Substitutions in a minibinder against transcription elongation factor 1 homolog

The target is transcription elongation factor 1 homolog from Euteleosteomorpha.

Target sequence: KAHEPTHSMGRRKSKRKPPPKKKLTGNLDTQFTCPFCNHEKSCDVKMERTRNTGIISCTVCLEEFQTPITYLSEPVDVYSDWIDACEAANQ

Starting binder: GIKLKYLSKKEQKQFKKIIRFSEELLEIFKRQGLEDLAQEFELITRILKRRERKGILSAKGEKFIKVYIEKIKELEKKGITPEEFLEFLRNA

In silico complex, binder last:
Amino acid sequence: KAHEPTHSMGRRKSKRKPPPKKKLTGNLDTQFTCPFCNHEKSCDVKMERTRNTGIISCTVCLEEFQTPITYLSEPVDVYSDWIDACEAANQ
Amino acid sequence: GIKLKYLSKKEQKQFKKIIRFSEELLEIFKRQGLEDLAQEFELITRILKRRERKGILSAKGEKFIKVYIEKIKELEKKGITPEEFLEFLRNA
């Protein structure tokens, strides 16, 4: 895919060879392992933004946790708060 | 979401400034006994630090950073109240 084109035309310019496009994106986690029963991919997260509350529960052992959320919150943040709370309880 | 390393170096520096500013506001709110604001800014700071460690912003985080960068000169030139900053975050 060597070309091309940037000579006398408007925005159509070519360079010797453009580098490959970098991967610009990554994913935040959307699947979570329950901290009580260790079952993988077992947690459901509900983001109740009208009440500023995130709720996570395990579908296997039924443990659950609620935490405040804000505009920037994602499901992984509710899970991380749950893990932090579990760690704090064990101190 | 977008990987932080593909933001410009200026944008990456501004992201770190936003975190530091949030930490400063959190301490001010704690000292003044403004518990609701302190709790909100503790959460905001915690989320931003998680994104820094992971190296990935959500779409909302990306929008927030870009909007904040447009306002950075305005914020630096004039004082900003804690409530004005909070409204900026909520409306970004």

Every structure and every effect on binding described here is a computational prediction, not a measurement.

The first round changes binder tyrosine 6 to phenylalanine and lysine 60 to tyrosine. Tyr6 lies against target Lys22 to Leu24 and hydrogen-bonds to the Lys23 backbone, while Lys60 rests on target Tyr71, near the like-charged Arg49. For this variant, predicted binding deteriorates sharply relative to the baseline, the best design so far, which is replaced only when a round improves on it. Phe6 keeps no steady contact, Tyr60 only grazes target Glu74, and the binder's N-terminal loop loses its backbone hydrogen bonds to target Leu24 and Gly26. Either substitution could be responsible.

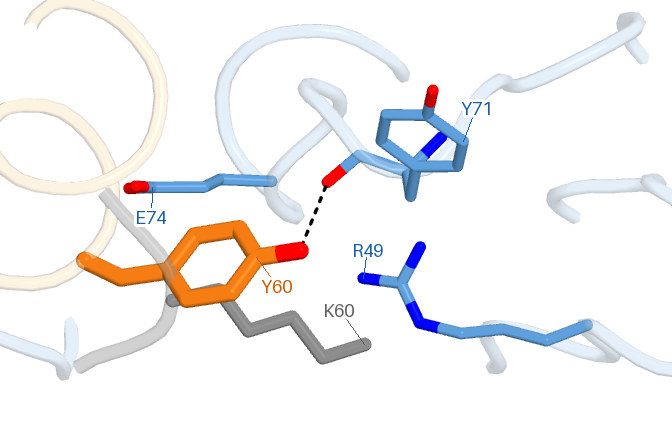
Lysine 60 to tyrosine with target Arg49, Tyr71 and Glu74, showing the old side chain in gray, the new one in orange and target residues in blue. In every panel, a dashed line is a polar contact in that particular model; the text counts only contacts that most of the models share.

The next round changes isoleucine 47 to glycine and serine 58 to lysine. Ile47, in the binder's second helix, packs against target Leu72, Ser73 and Asp77, and the loop residue Ser58 touches target Glu74. The computed binding call is a large loss, and the binder cannot be placed reliably. Glycine removes the packing side chain and tends to weaken helices, although Lys58 may also contribute.

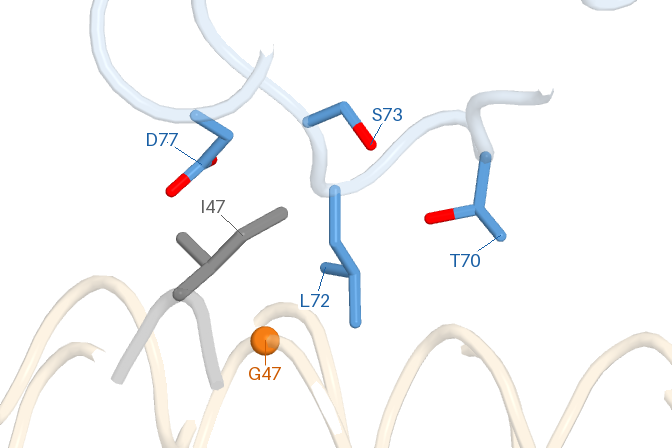
Isoleucine 47 to glycine with target Thr70, Leu72, Ser73 and Asp77.

Arginine 51 to isoleucine is paired with lysine 63 to phenylalanine. Arg51 lies against target Leu28 and forms a salt bridge with Asp77, whereas Lys63 only brushes target Tyr71. In the modelled complex, the pair is strongly affinity-reducing. Neither new residue holds a steady contact, the binder shifts, and its N-terminal hydrogen bonds disappear. The missing salt bridge is a plausible cause, though not an isolated one.

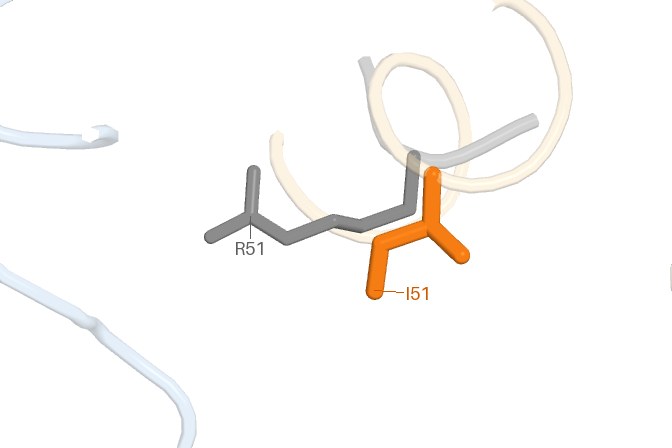
Arginine 51 to isoleucine, with the old binder laid onto the new pose and no target residue close enough to draw.

Lysine 60 to phenylalanine, made alone, returns to the third-helix position beside target Tyr71 and Arg49. As a result, predicted affinity is lost. Phe60 makes only glancing contact with target Tyr71 and Glu74, and the N-terminal loop again loses hydrogen bonds. Relieving the apparent repulsion from Arg49 does not help, perhaps because a flexible, positive side chain suits the neighboring Glu74 better than a ring does.

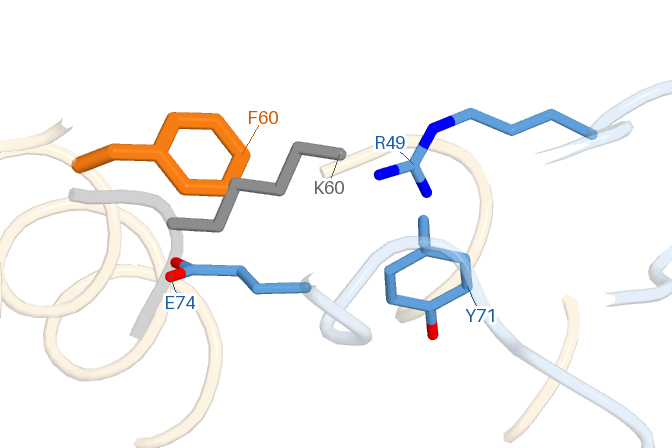
Lysine 60 to phenylalanine with target Arg49, Tyr71 and Glu74.

Isoleucine 47 to phenylalanine puts a ring where the branched side chain meets target Leu72, Ser73 and Asp77. With this substitution, predicted binding gets much worse. No dependable pose emerges, which suggests that the site cannot accommodate the bulkier group.

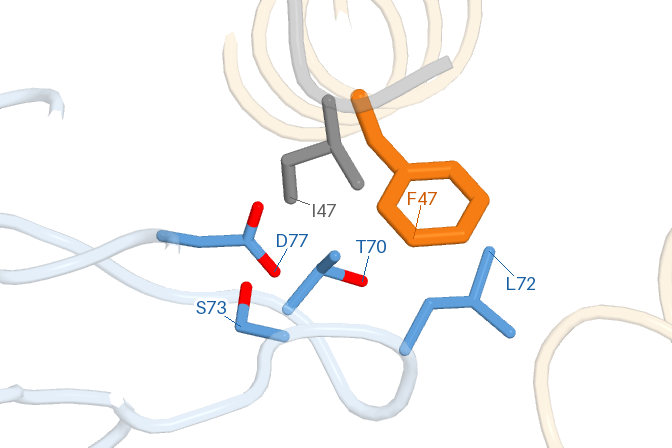
Isoleucine 47 to phenylalanine with target Thr70, Leu72, Ser73 and Asp77.

Another round changes lysine 3 to tyrosine and alanine 92 to tryptophan. Lys3 runs along target Leu24 to Gly26, with a backbone hydrogen bond to Leu24, and the backbone of the terminal Ala92 bonds to target Tyr71. With both included, the binder is expected to track the baseline closely, so neither is kept. Tyr3 preserves the lysine's contacts, as might be expected where the backbone does the pairing. Trp92 has no steady contact, so the terminal bond appears dispensable.

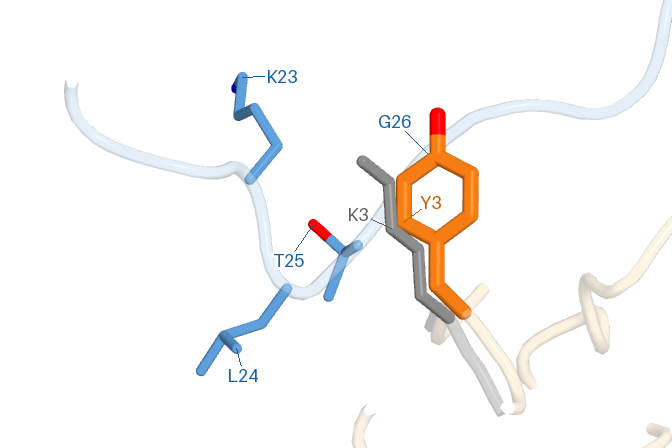
Lysine 3 to tyrosine with target Lys23, Leu24, Thr25 and Gly26.

Leucine 48 to methionine comes together with arginine 51 to valine. Leu48 packs against target Leu72, and Arg51 spans target Leu28 and Asp77. For this variant, binding probably deteriorates severely, and the binder's placement becomes uncertain. Valine is short and uncharged and cannot replace the salt bridge, but the methionine's share of the loss is unknown.

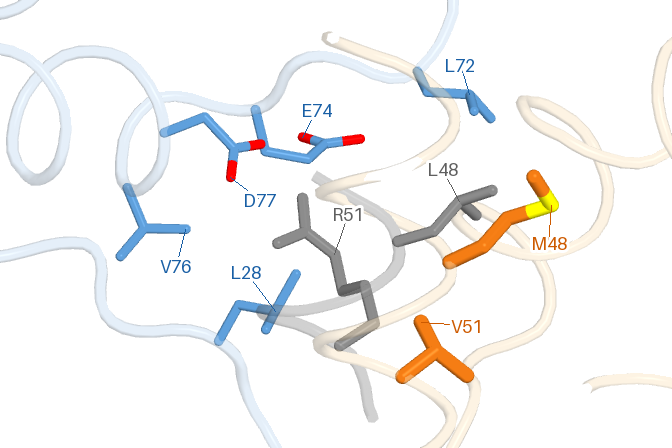
Arginine 51 to valine and leucine 48 to methionine, laid onto the earlier pose, with target Leu28, Leu72, Glu74, Val76 and Asp77.

Isoleucine 47 to methionine offers target Leu72, Ser73 and Asp77 an unbranched side chain of similar volume. The predicted binding call is a large loss, with no reliable pose. Hydrophobicity alone therefore seems insufficient, and isoleucine's compact shape probably matters.

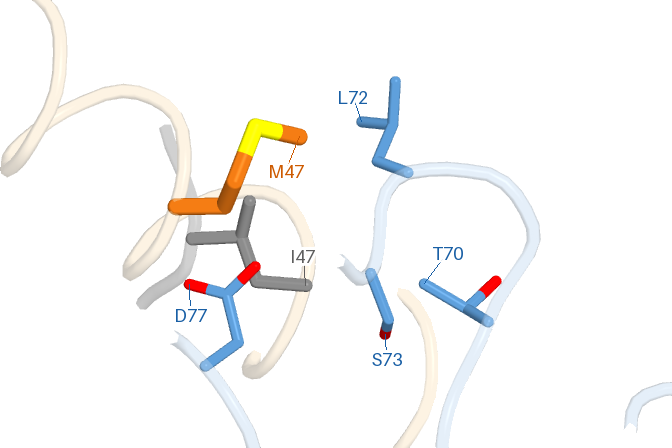
Isoleucine 47 to methionine, laid onto the earlier pose, with target Thr70, Leu72, Ser73 and Asp77.

The following round changes arginine 46 to histidine and isoleucine 47 to leucine. Arg46 forms a salt bridge with target Asp81, next to the packing that Ile47 supplies. The combination is predicted to be strongly affinity-reducing. His46 makes a hydrogen bond to Asp81 in place of the salt bridge, and Leu47 keeps target Ser73 and Asp77 but loses Leu72. The binder shifts and its N-terminal backbone bonds break. Weaker charge pairing and altered branching may both contribute.

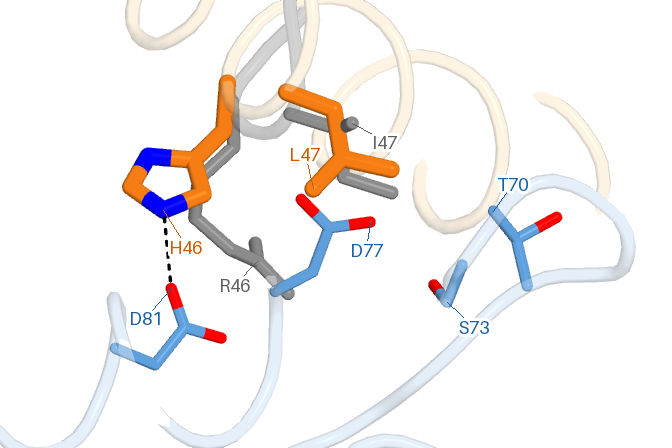
Isoleucine 47 to leucine and arginine 46 to histidine, with the old binder laid onto the new pose, beside target Thr70, Ser73, Asp77 and Asp81.

Phenylalanine 41 to tyrosine adds a hydroxyl to a second-helix residue that has no steady contact with the target. As a result, predicted affinity is gained, and this variant becomes the baseline. Tyr41 has no steady target contact either, so the interface does not explain the improvement.

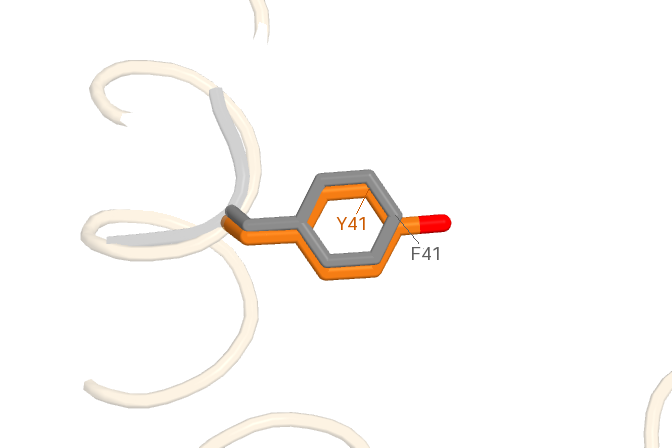
Phenylalanine 41 to tyrosine, with no target residue close enough to draw.

Isoleucine 44 to aspartate is combined with isoleucine 56 to tyrosine. Ile44 lightly touches target Thr70 and Leu72, while the loop residue Ile56 packs against target Gly26 and Leu28. With this pair, modelled binding gets much worse. Asp44 hydrogen-bonds to Thr70 and lies against Leu72, Tyr56 keeps only Leu28, and the N-terminal loop trades its backbone bonds for other packing. A charge against leucine may be costly, or the ring may displace that loop.

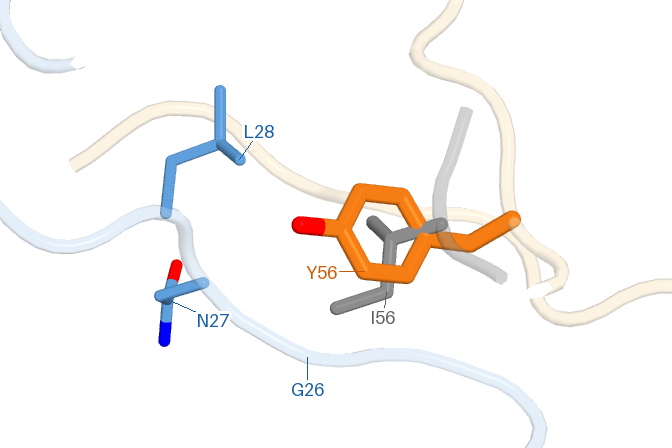
Isoleucine 56 to tyrosine with target Gly26, Asn27 and Leu28.

The next round changes leucine 43 to isoleucine and glycine 61 to valine. In the current baseline, Leu43 packs against target Ile69 and Thr70, and Gly61 just reaches target Leu72. With both included, the binder is predicted to outbind the baseline, and both are carried forward. Ile43 adds target Pro68 to its contacts, while Val61 still only grazes Leu72. Binder Gln39 also meets Pro68, Arg50 bonds to the target Asp77 backbone, and Lys60 moves from target Tyr71 to Leu72. The helices may sit more snugly, but neither substitution can be credited alone.

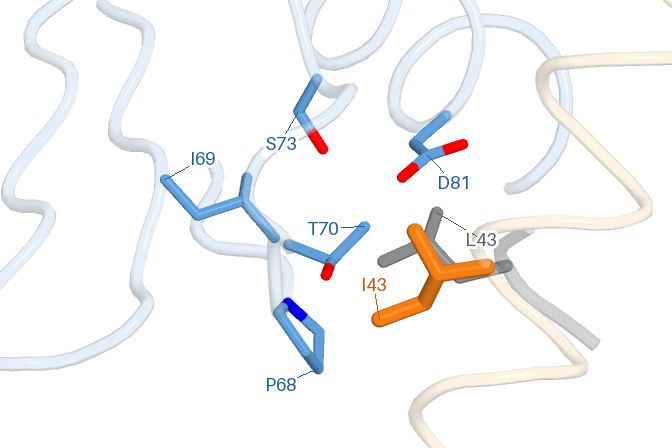
Leucine 43 to isoleucine with target Pro68, Ile69, Thr70, Ser73 and Asp81.

Arginine 46 to glutamine and arginine 51 to leucine replace residues that form salt bridges with target Asp81 and Asp77, respectively. For this variant, binding probably deteriorates greatly, and no trustworthy pose remains. Both replacements are neutral, so the likely cause is lost charge complementarity with the target's acidic helix.

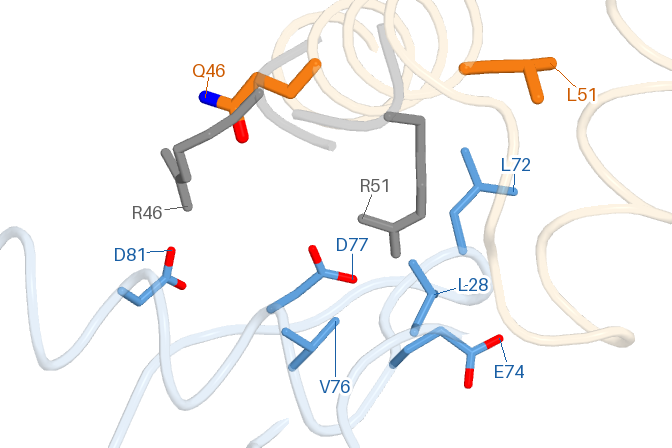
Arginine 51 to leucine and arginine 46 to glutamine, laid onto the earlier pose, with target Leu28, Leu72, Glu74, Val76, Asp77 and Asp81.

Arginine 50 to asparagine is paired with isoleucine 56 to proline. Arg50 forms salt bridges with target Asp77, Asp81 and Asp84, bonds to the Asp77 backbone and lies against Ser80. Ile56 covers target Gly26 and Leu28. The computed binding call is a large loss. Pro56 retains its packing, but Asn50 only brushes Ser80, and the N-terminal backbone bonds are lost. The missing arginine is the likelier cause, although proline could also distort its loop.

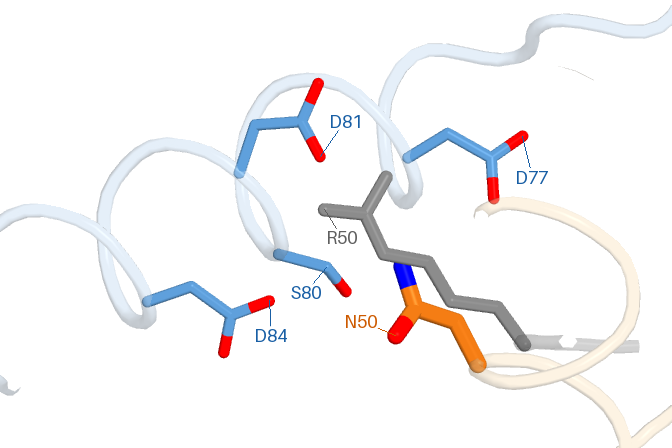
Arginine 50 to asparagine with target Asp77, Ser80, Asp81 and Asp84.

Lysine 60 to arginine alters a residue that now packs against target Leu72 and Glu74, forms a salt bridge with Glu74 and bonds to the Ser73 backbone. In the modelled complex, the substitution is roughly affinity-neutral, and the lysine stays. Arg60 keeps the salt bridge and the Leu72 contact while moving its hydrogen bond to the target Tyr71 backbone. Either long, positive side chain appears to serve.

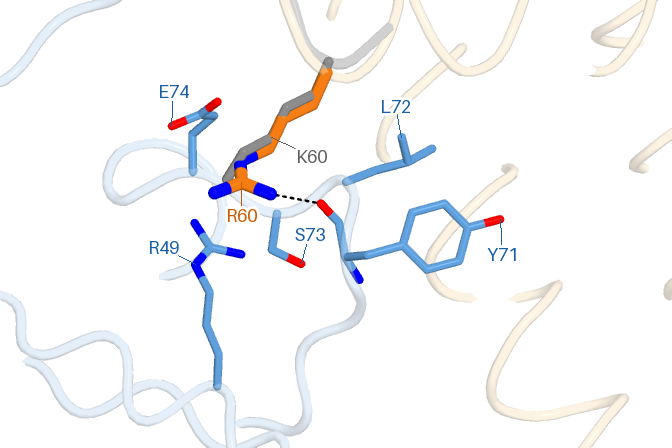
Lysine 60 to arginine with target Arg49, Tyr71, Leu72, Ser73 and Glu74.

Arginine 50 to glutamine, made alone, places a neutral amide at the position facing target Asp77, Asp81 and Asp84. As a result, predicted affinity falls steeply. Gln50 makes only faint contact with target Leu28, Val76 and Asp77. Like asparagine, it probably lacks the charge and reach needed to engage the aspartate cluster.

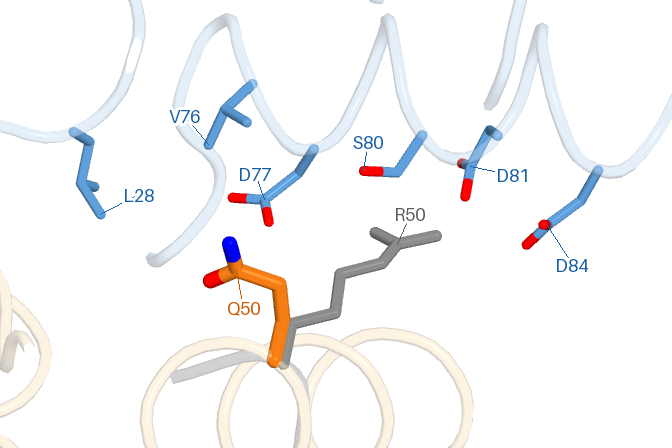
Arginine 50 to glutamine with target Leu28, Val76, Asp77, Ser80, Asp81 and Asp84.

Lysine 54 to glutamine changes a second-helix residue that only grazes target Asp29. Here predicted binding stays about where it was, and the baseline is unchanged. Gln54 lightly touches target Leu28 and Val76, suggesting that this peripheral charge contributes little.

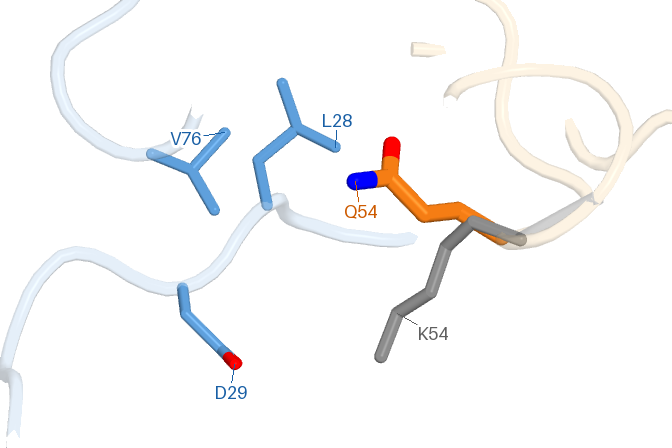
Lysine 54 to glutamine with target Leu28, Asp29 and Val76.

The best design carries phenylalanine 41 to tyrosine, leucine 43 to isoleucine and glycine 61 to valine. It is predicted to bind far better than the starting binder, with a confidently modelled interface.

Final binder: GIKLKYLSKKEQKQFKKIIRFSEELLEIFKRQGLEDLAQEYEIITRILKRRERKGILSAKVEKFIKVYIEKIKELEKKGITPEEFLEFLRNA

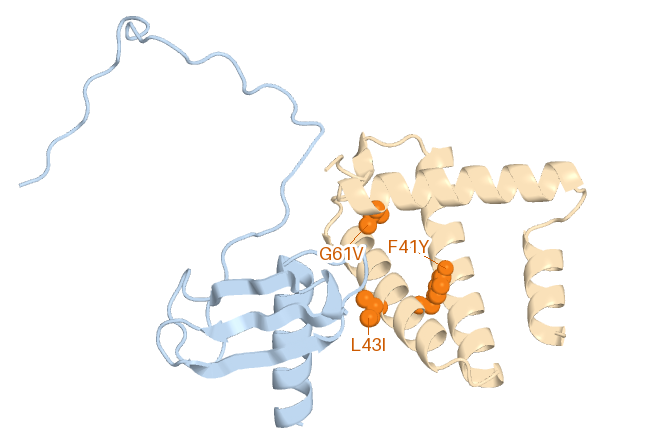
The whole final complex, with the target in pale blue, the binder in pale orange and the side chains that differ from the start as orange spheres.

For this target, the predictions favor a binder helix that combines positive charge with closely fitted hydrophobic packing. Arg50 faces target Asp77, Asp81 and Asp84 and has the clearest individual support among the charges. Arg46 and Arg51 flank it, and every variant replacing them fares poorly, though always with a second substitution. Position 47 favors isoleucine against target Leu72, Ser73 and Asp77. Around it, Ile43 covers target Pro68 to Thr70, Ile44 and Phe64 meet Leu72, and Ile56 rests on Gly26 and Leu28.

Position 60 favors lysine or arginine near target Glu74. The predictions also favor keeping Tyr41, whose benefit is unexplained, Val61 alongside Ile43, and the N-terminal backbone pairing with target Leu24 and Gly26, which many weaker variants lose. Positions 3, 54 and 92 appear more tolerant. The changes to avoid are neutralizing the central arginines, reshaping Ile47 and placing an aromatic ring at position 60.